Designing a minibinder against a bacterial carboxymuconolactone decarboxylase

The target is a bacterial carboxymuconolactone decarboxylase.

Target sequence: MAETPDFGTFGRFQETPIGEMSPDMKDAYDFTMKLRGVVPGPHKIWLANPKLSKTIVPTGYYYQQESTLTKAEIEIVTNIINGQWRAAYGNYEHEQIGEKQGHLEPKSVEALIAGLPTTFADSREQSVYELALALASHRVVPTGLYKRCKDLLGDAGIVDVTVLMGWFTMVSLTLMAFDVPSNAVGLDQ

Starting binder sequence: MSELERLAREAYEAIVSGSPDAREASREFRRVLYSYGTPEEKVVYYDVAIALLRLRQRLEARR

Here is the predicted structure of the unmutated complex.
């Protein structure tokens, strides 16, 4: 027996049109629009819990605009995490972003996704890679690696890496739970 | 044969033969999986996609 596919406006998720939003949801929507200019990706889904959504929006903005990490460094972390979770939406998007905007070699990005060893000529990129891989593999961070990361990235950079790993885990889990395909657009509002 | 099964087979064959098209074939398989795969197909083919990436890198390292 063939199953009817689940669907909504964004994977399984049925978005609420602006004119139908509760006051709390409209407030969260307006907050997101004020800070981001758009309701991107999993933020479309997080609006279902407006109180929680408002706590999340500034973090996405931070990584878009204010992070201490370079674009290459962000994409190294992101591709490790997306590959670990096998996240359809994120894998498709960030493989390309890593190559085009991060200027990462395609073979390196593939290794990040697959959890295979790779190397980066830039010492900051290498330290970000090693730190993220160690943590993604549920391992302790050796003293030598920690010291190199502190020397190259500082405490703020280490915090940025660890929080980014959590951020893309949260993004991946949300999009996976609602089966959002990589070509999803959602409502135009 | 489903489209995803065909694309996975084509990617595998390109990889093991050392075809210059192997990267593109693997990427096309992943694109279709990520954009159009049903949940049931994703249960099966996500692991295949990662295995194909790993296989290609292993074979290229031997050449």

Nothing here is measured; all structures and effects on binding are computed predictions.

The first variant changes binder tyrosine 34 to glutamate and underperforms in silico. Tyr34, in helix 2, rests against target Ala88, Asn91 and Tyr92 and shares a backbone hydrogen bond with target Ser182. The variant cannot be placed reliably on the target, so lost aromatic packing is only a possible explanation.

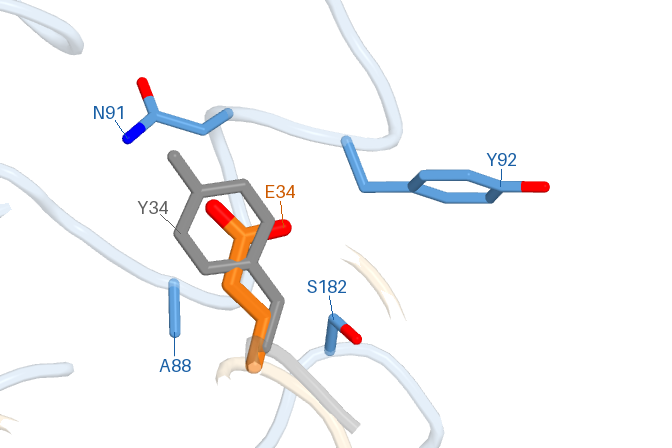
Binder tyrosine 34 to glutamate, with the old side chain gray, the new one orange, and target Ala88, Asn91, Tyr92 and Ser182 blue. The close-ups each come from a single predicted structure, whose polar contacts are dashed; the description keeps to bonds found in a majority of the models.

Combining tyrosine 34 to glutamate with serine 35 to alanine and isoleucine 50 to valine is predicted to stabilize the complex. Glu34 gives up target Tyr92 but hydrogen bonds to Asn91, keeping the Ala88 contact and backbone pairing with Ser182. Ala35 loses the serine's side-chain bond to target Ser182 while retaining a backbone bond. In helix 3, the smaller Val50 touches target Ala114 but no longer Ile113. Since Glu34 alone scores poorly, its effect appears to depend on one or both companions. All three enter the parent sequence, the best design so far.

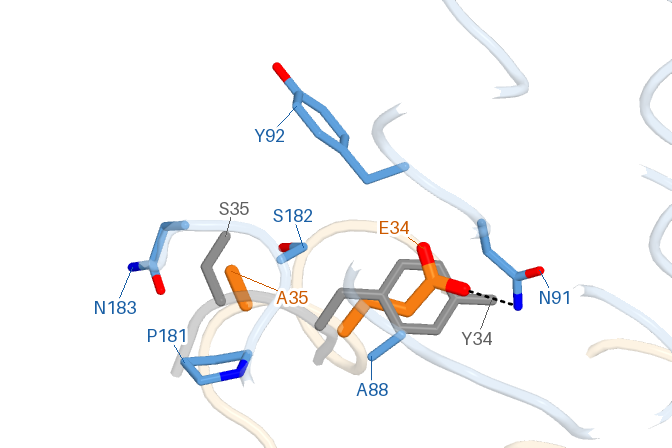
Binder tyrosine 34 to glutamate and serine 35 to alanine, near target Ala88, Asn91, Tyr92, Ser182 and Asn183.

Returning alanine 35 to serine while changing arginine 56 to leucine is expected to hurt. In the parent sequence, Ala35 meets target Ser182 and Asn183, and Arg56 in helix 3 forms a salt bridge with target Glu110. The new contacts are uncertain. The first variant also pairs Glu34 with Ser35, hinting that these neighbors suit each other poorly.

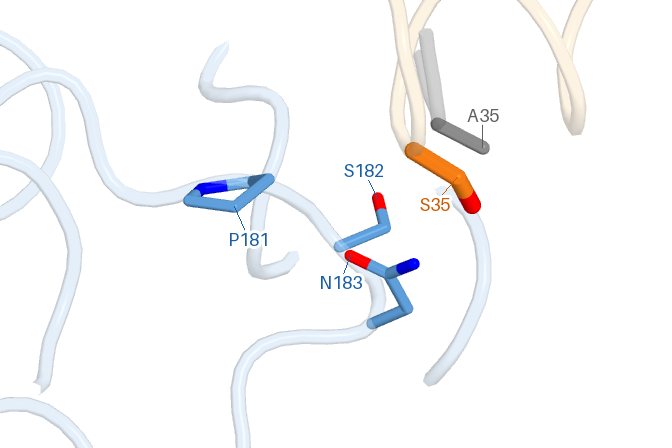
Binder alanine 35 to serine, beside target Pro181, Ser182 and Asn183.

With proline 39 to histidine and valine 50 to aspartate, the design is expected to be a much weaker binder. These helix 3 positions originally lie against target Asp179 and Ala114, respectively, and no dependable arrangement emerges after mutation. Pressing a carboxylate against a nonpolar alanine could be costly, though losing the rigid proline may also matter.

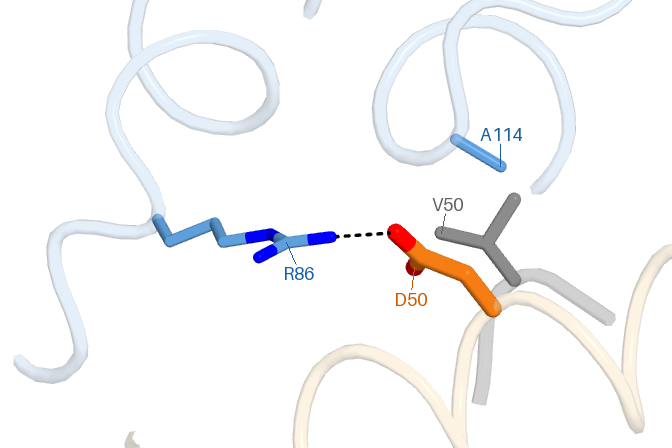
Binder valine 50 to aspartate, with target Arg86 and Ala114.

A variant carrying alanine 35 to glycine, aspartate 47 to leucine and glutamate 60 to alanine underperforms in silico by a wide margin. It removes helix 3 salt bridges from Asp47 to target Arg86 and from Glu60 to target Lys107, while glycine may loosen helix 2 beside target Ser182. Its position on the target is unresolved, and no single mutation can be blamed.

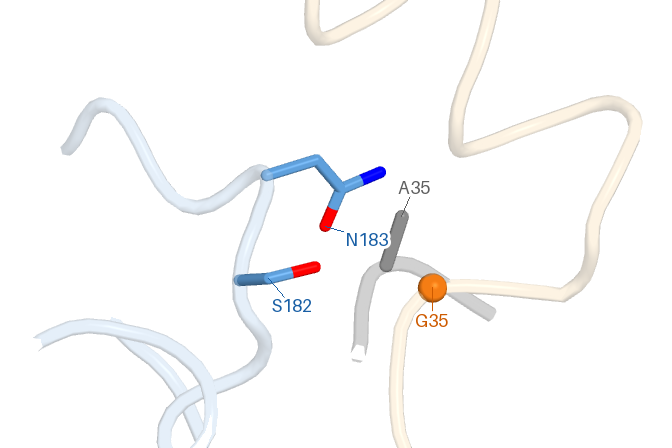
Binder alanine 35 to glycine, next to target Ser182 and Asn183.

Changing arginine 31 to histidine, in helix 2, is expected to help. Arg31 lies against target Tyr92, forms a salt bridge with Glu95 and hydrogen bonds to Gln96. His31 keeps the Tyr92 contact and hydrogen bonds to Glu95, suggesting that a compact polar ring suits this spot. Elsewhere, binder Tyr46 gains a hydrogen bond to target Asn91, and binder Arg23 loses its salt bridge to target Glu110. His31 joins the parent sequence.

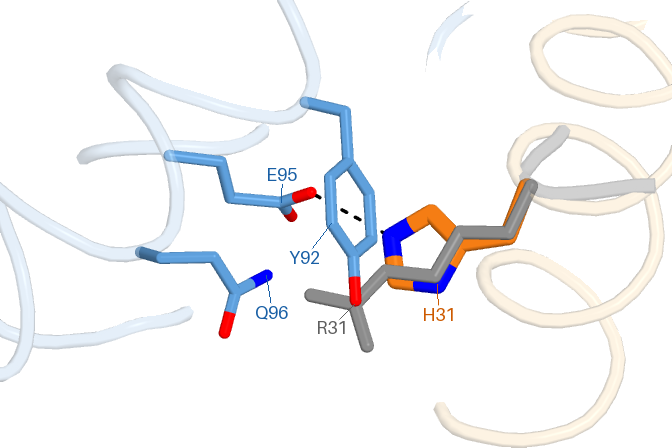
Binder arginine 31 to histidine, with target Tyr92, Glu95 and Gln96.

Together, arginine 23 to glutamate and proline 39 to leucine are predicted to destabilize the complex. Arg23, in helix 2, touches target Glu110; Glu23 touches target Lys107 but brings a negative charge close to Glu110. Leu39 preserves the contact with target Asp179. Repulsion is a plausible cause, although the mutations are not separated and the bond from binder Tyr46 to target Asn91 also disappears.

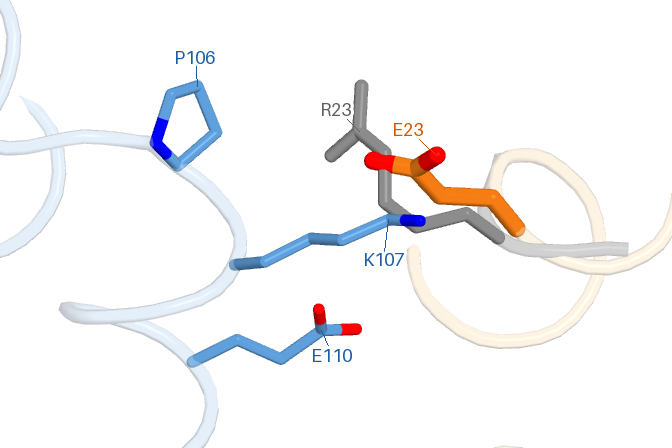
Binder arginine 23 to glutamate, near target Pro106, Lys107 and Glu110.

The variant with arginine 23 to phenylalanine and serine 26 to valine outperforms the parent sequence in silico. Where Arg23 meets only target Glu110, Phe23 spreads across Pro106, Lys107 and Glu110, probably covering the proline ring and the hydrocarbon stems of the charged residues. Val26, a helical turn away, grazes target Glu110, whereas serine has no lasting contact. Both mutations are kept.

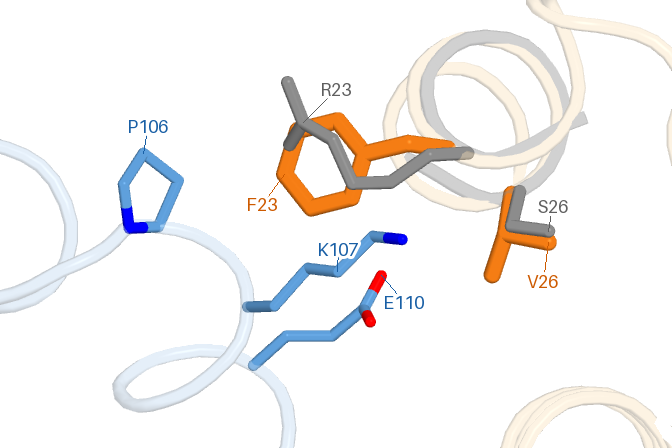
Binder arginine 23 to phenylalanine and serine 26 to valine, with target Pro106, Lys107 and Glu110.

A weaker binder is expected from phenylalanine 23 to methionine plus glutamate 34 to phenylalanine. Met23 retains target Pro106 and Lys107 but loses Glu110. Phe34 sits against target Ala88, Asn91 and Tyr92, much like the original tyrosine, without glutamate's hydrogen bond to Asn91. The restored ring apparently does not offset what the pair gives up.

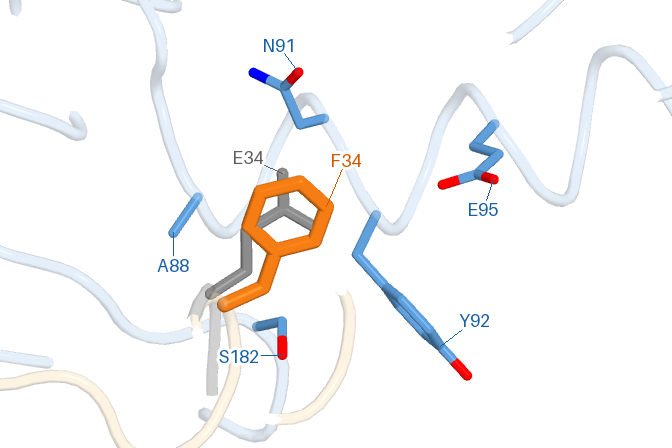
Binder glutamate 34 to phenylalanine, among target Ala88, Asn91, Tyr92, Glu95 and Ser182.

Mutating glutamine 57 to phenylalanine, in helix 3, leaves predicted binding about the same. Gln57 leans on target Leu116, while Phe57 only brushes Pro117. Target Glu110 loses a salt bridge with binder Arg56 and gains one with Arg27, so the changes may balance. The parent sequence keeps glutamine.

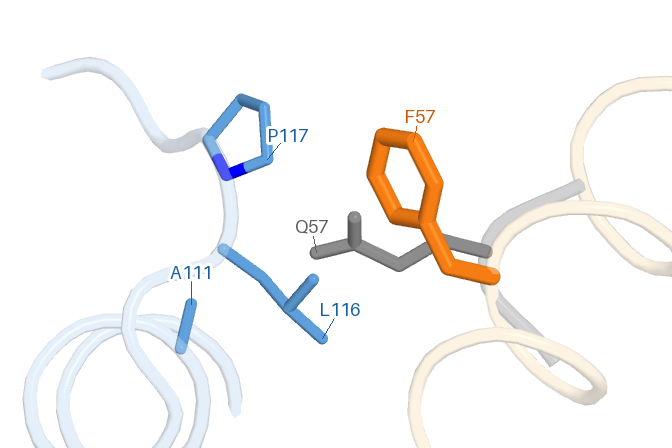
Binder glutamine 57 to phenylalanine, near target Ala111, Leu116 and Pro117.

Pairing phenylalanine 23 to leucine with aspartate 47 to leucine is expected to hurt. Leu23 reaches the same target residues as phenylalanine, but Leu47 replaces the salt bridge to target Arg86 with a glancing contact. That lost charge pair is the more visible explanation, though leucine may also cover the patch at target Pro106 less well than a ring.

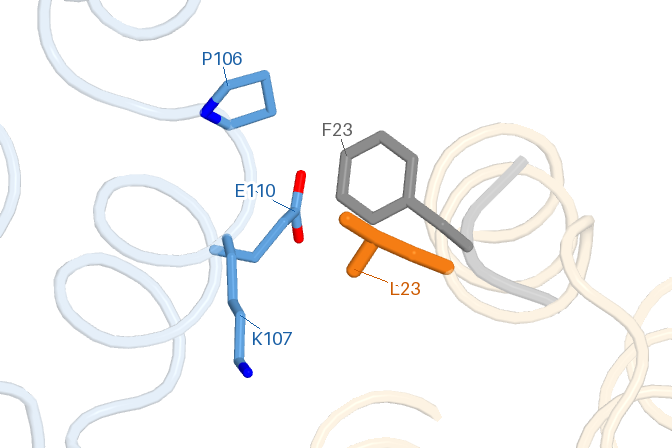
Binder phenylalanine 23 to leucine, beside target Pro106, Lys107 and Glu110.

Glutamate 34 to glutamine with arginine 54 to valine performs on a par with the parent sequence in silico. Gln34 keeps the contact with target Ala88 and the backbone bonds to Ser182, but not the hydrogen bond to Asn91. Val54, in helix 3, meets target Leu116 as arginine does. Neither charge seems essential, and neither mutation is adopted.

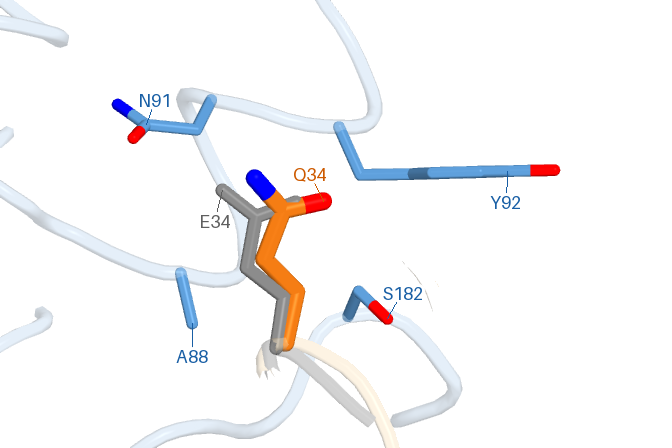
Binder glutamate 34 to glutamine, with target Ala88, Asn91, Tyr92 and Ser182.

With arginine 56 to leucine and glutamine 57 to lysine, the design is expected to be a stronger binder. Arg56 pairs with target Glu110 but also sits near the positive Lys107; Leu56 makes no persistent contact, which may relieve repulsion. Lys57 stays against target Leu116 and adds a hydrogen bond to the Pro117 backbone. Binder Arg27 also settles against target Glu95 and Pro106, bonding to the latter's backbone. Both mutations pass into the parent sequence.

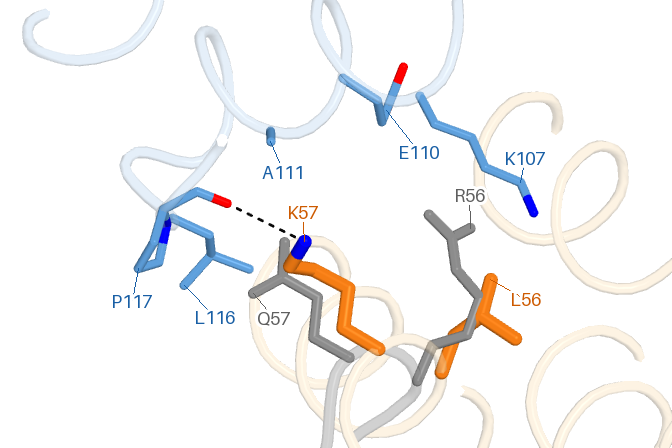
Binder glutamine 57 to lysine and arginine 56 to leucine, near target Lys107, Glu110, Leu116 and Pro117.

Changing arginine 27 to lysine and lysine 42 to methionine is predicted to destabilize the complex. Arg27, in helix 2, forms salt bridges with target Glu95, Glu99 and Glu110. Of these, lysine keeps only the Glu95 bridge, probably because its amine cannot span as much as a broad guanidinium group. In helix 3, Met42 forfeits the salt bridge to target Asp179 and merely skims Arg86 and Ala88. Either loss could explain the result.

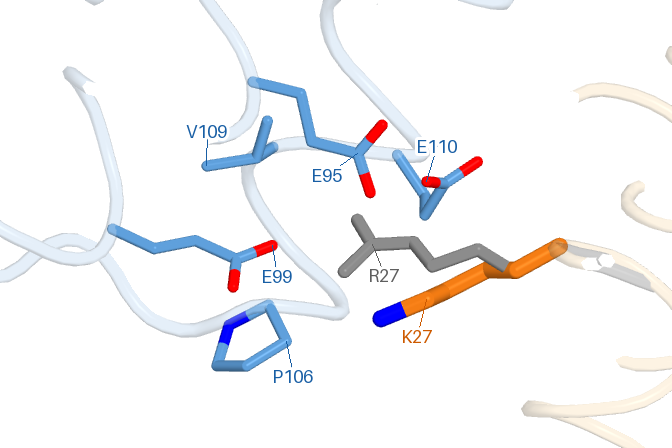
Binder arginine 27 to lysine, among target Glu95, Glu99, Pro106 and Glu110.

No appreciable change in binding is predicted for glutamate 3 to arginine. Neither side chain engages the target steadily from this helix 1 position, which likely explains why reversing the charge matters so little. Glu3 stays.

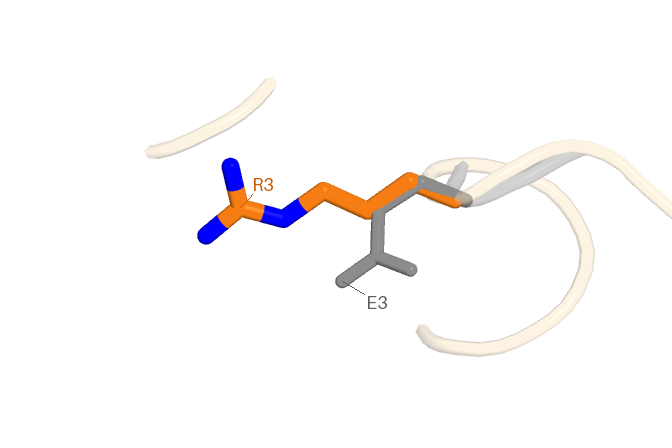
Binder glutamate 3 to arginine, with no target residue near enough to draw.

Lysine 57 to phenylalanine roughly matches the parent sequence in silico. The ring gives up the hydrogen bond to target Pro117 but adds Lys107 and Ala111 to the Leu116 contact, so wider packing may compensate. Lys57 is retained. Phenylalanine has now tied with both glutamine and lysine, hinting that the earlier gain owes something to Leu56.

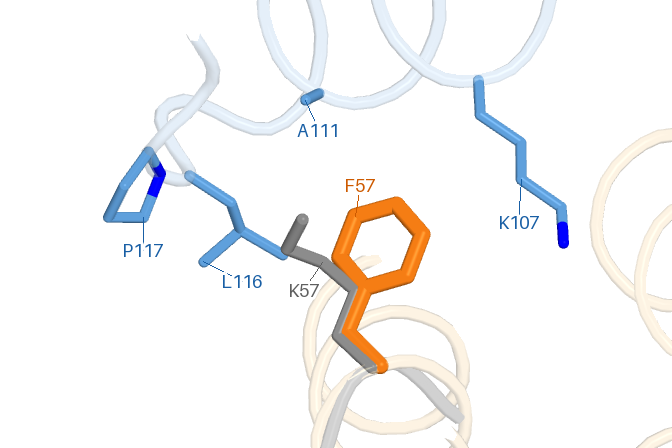
Binder lysine 57 to phenylalanine, with target Lys107, Ala111, Leu116 and Pro117.

Reverting phenylalanine 23 to arginine and valine 50 to isoleucine gives a variant that underperforms in silico. Arg23 forms a salt bridge with target Glu110, but leaves Pro106 and approaches the like-charged Lys107. Binder Arg27 also loses its hold on target Pro106, and binder Glu34 comes close to the negative target Glu95. Ile50 touches target Ala114 as valine does, so position 23 seems the likelier cause.

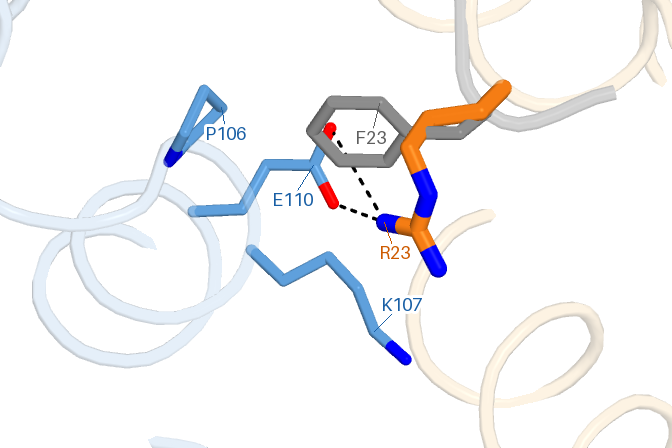
Binder phenylalanine 23 to arginine, beside target Pro106, Lys107 and Glu110.

The best design overall carries Phe23, Val26, His31, Glu34, Ala35, Val50, Leu56 and Lys57, and is expected to be a much stronger binder than the starting design.

Final binder sequence: MSELERLAREAYEAIVSGSPDAFEAVREFRHVLEAYGTPEEKVVYYDVAVALLRLLKRLEARR

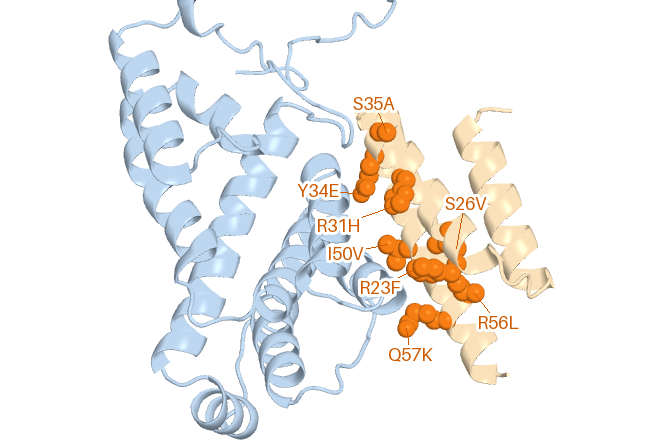
The whole final complex, with the target pale blue, the binder pale orange, and side chains that differ from the start as orange spheres.

The predictions favor an interface carried by binder helices 2 and 3, although many preferences are inferred from combined mutations. On helix 2, they favor an aromatic ring at 23 over target Pro106, Lys107 and Glu110, arginine at 27 among the target's glutamates, and histidine at 31 against target Tyr92 and Glu95. Glutamate or glutamine fits at 34, with alanine at 35, preserving backbone bonds to target Ser182. On helix 3, they favor keeping Lys42, Asp47 and Glu60 opposite target Asp179, Arg86 and Lys107, respectively, with a small nonpolar residue at 50 and uncharged leucine at 56. Positions 54 and 57 accept varied side chains near target Leu116. Binder Arg30, Tyr46 and Leu53 also make contact but remain untested. The changes to avoid, by these predictions, are a charge at 23 or 50, serine or glycine at 35 beside Glu34, and nonpolar replacements for the charged residues at 42, 47 and 60.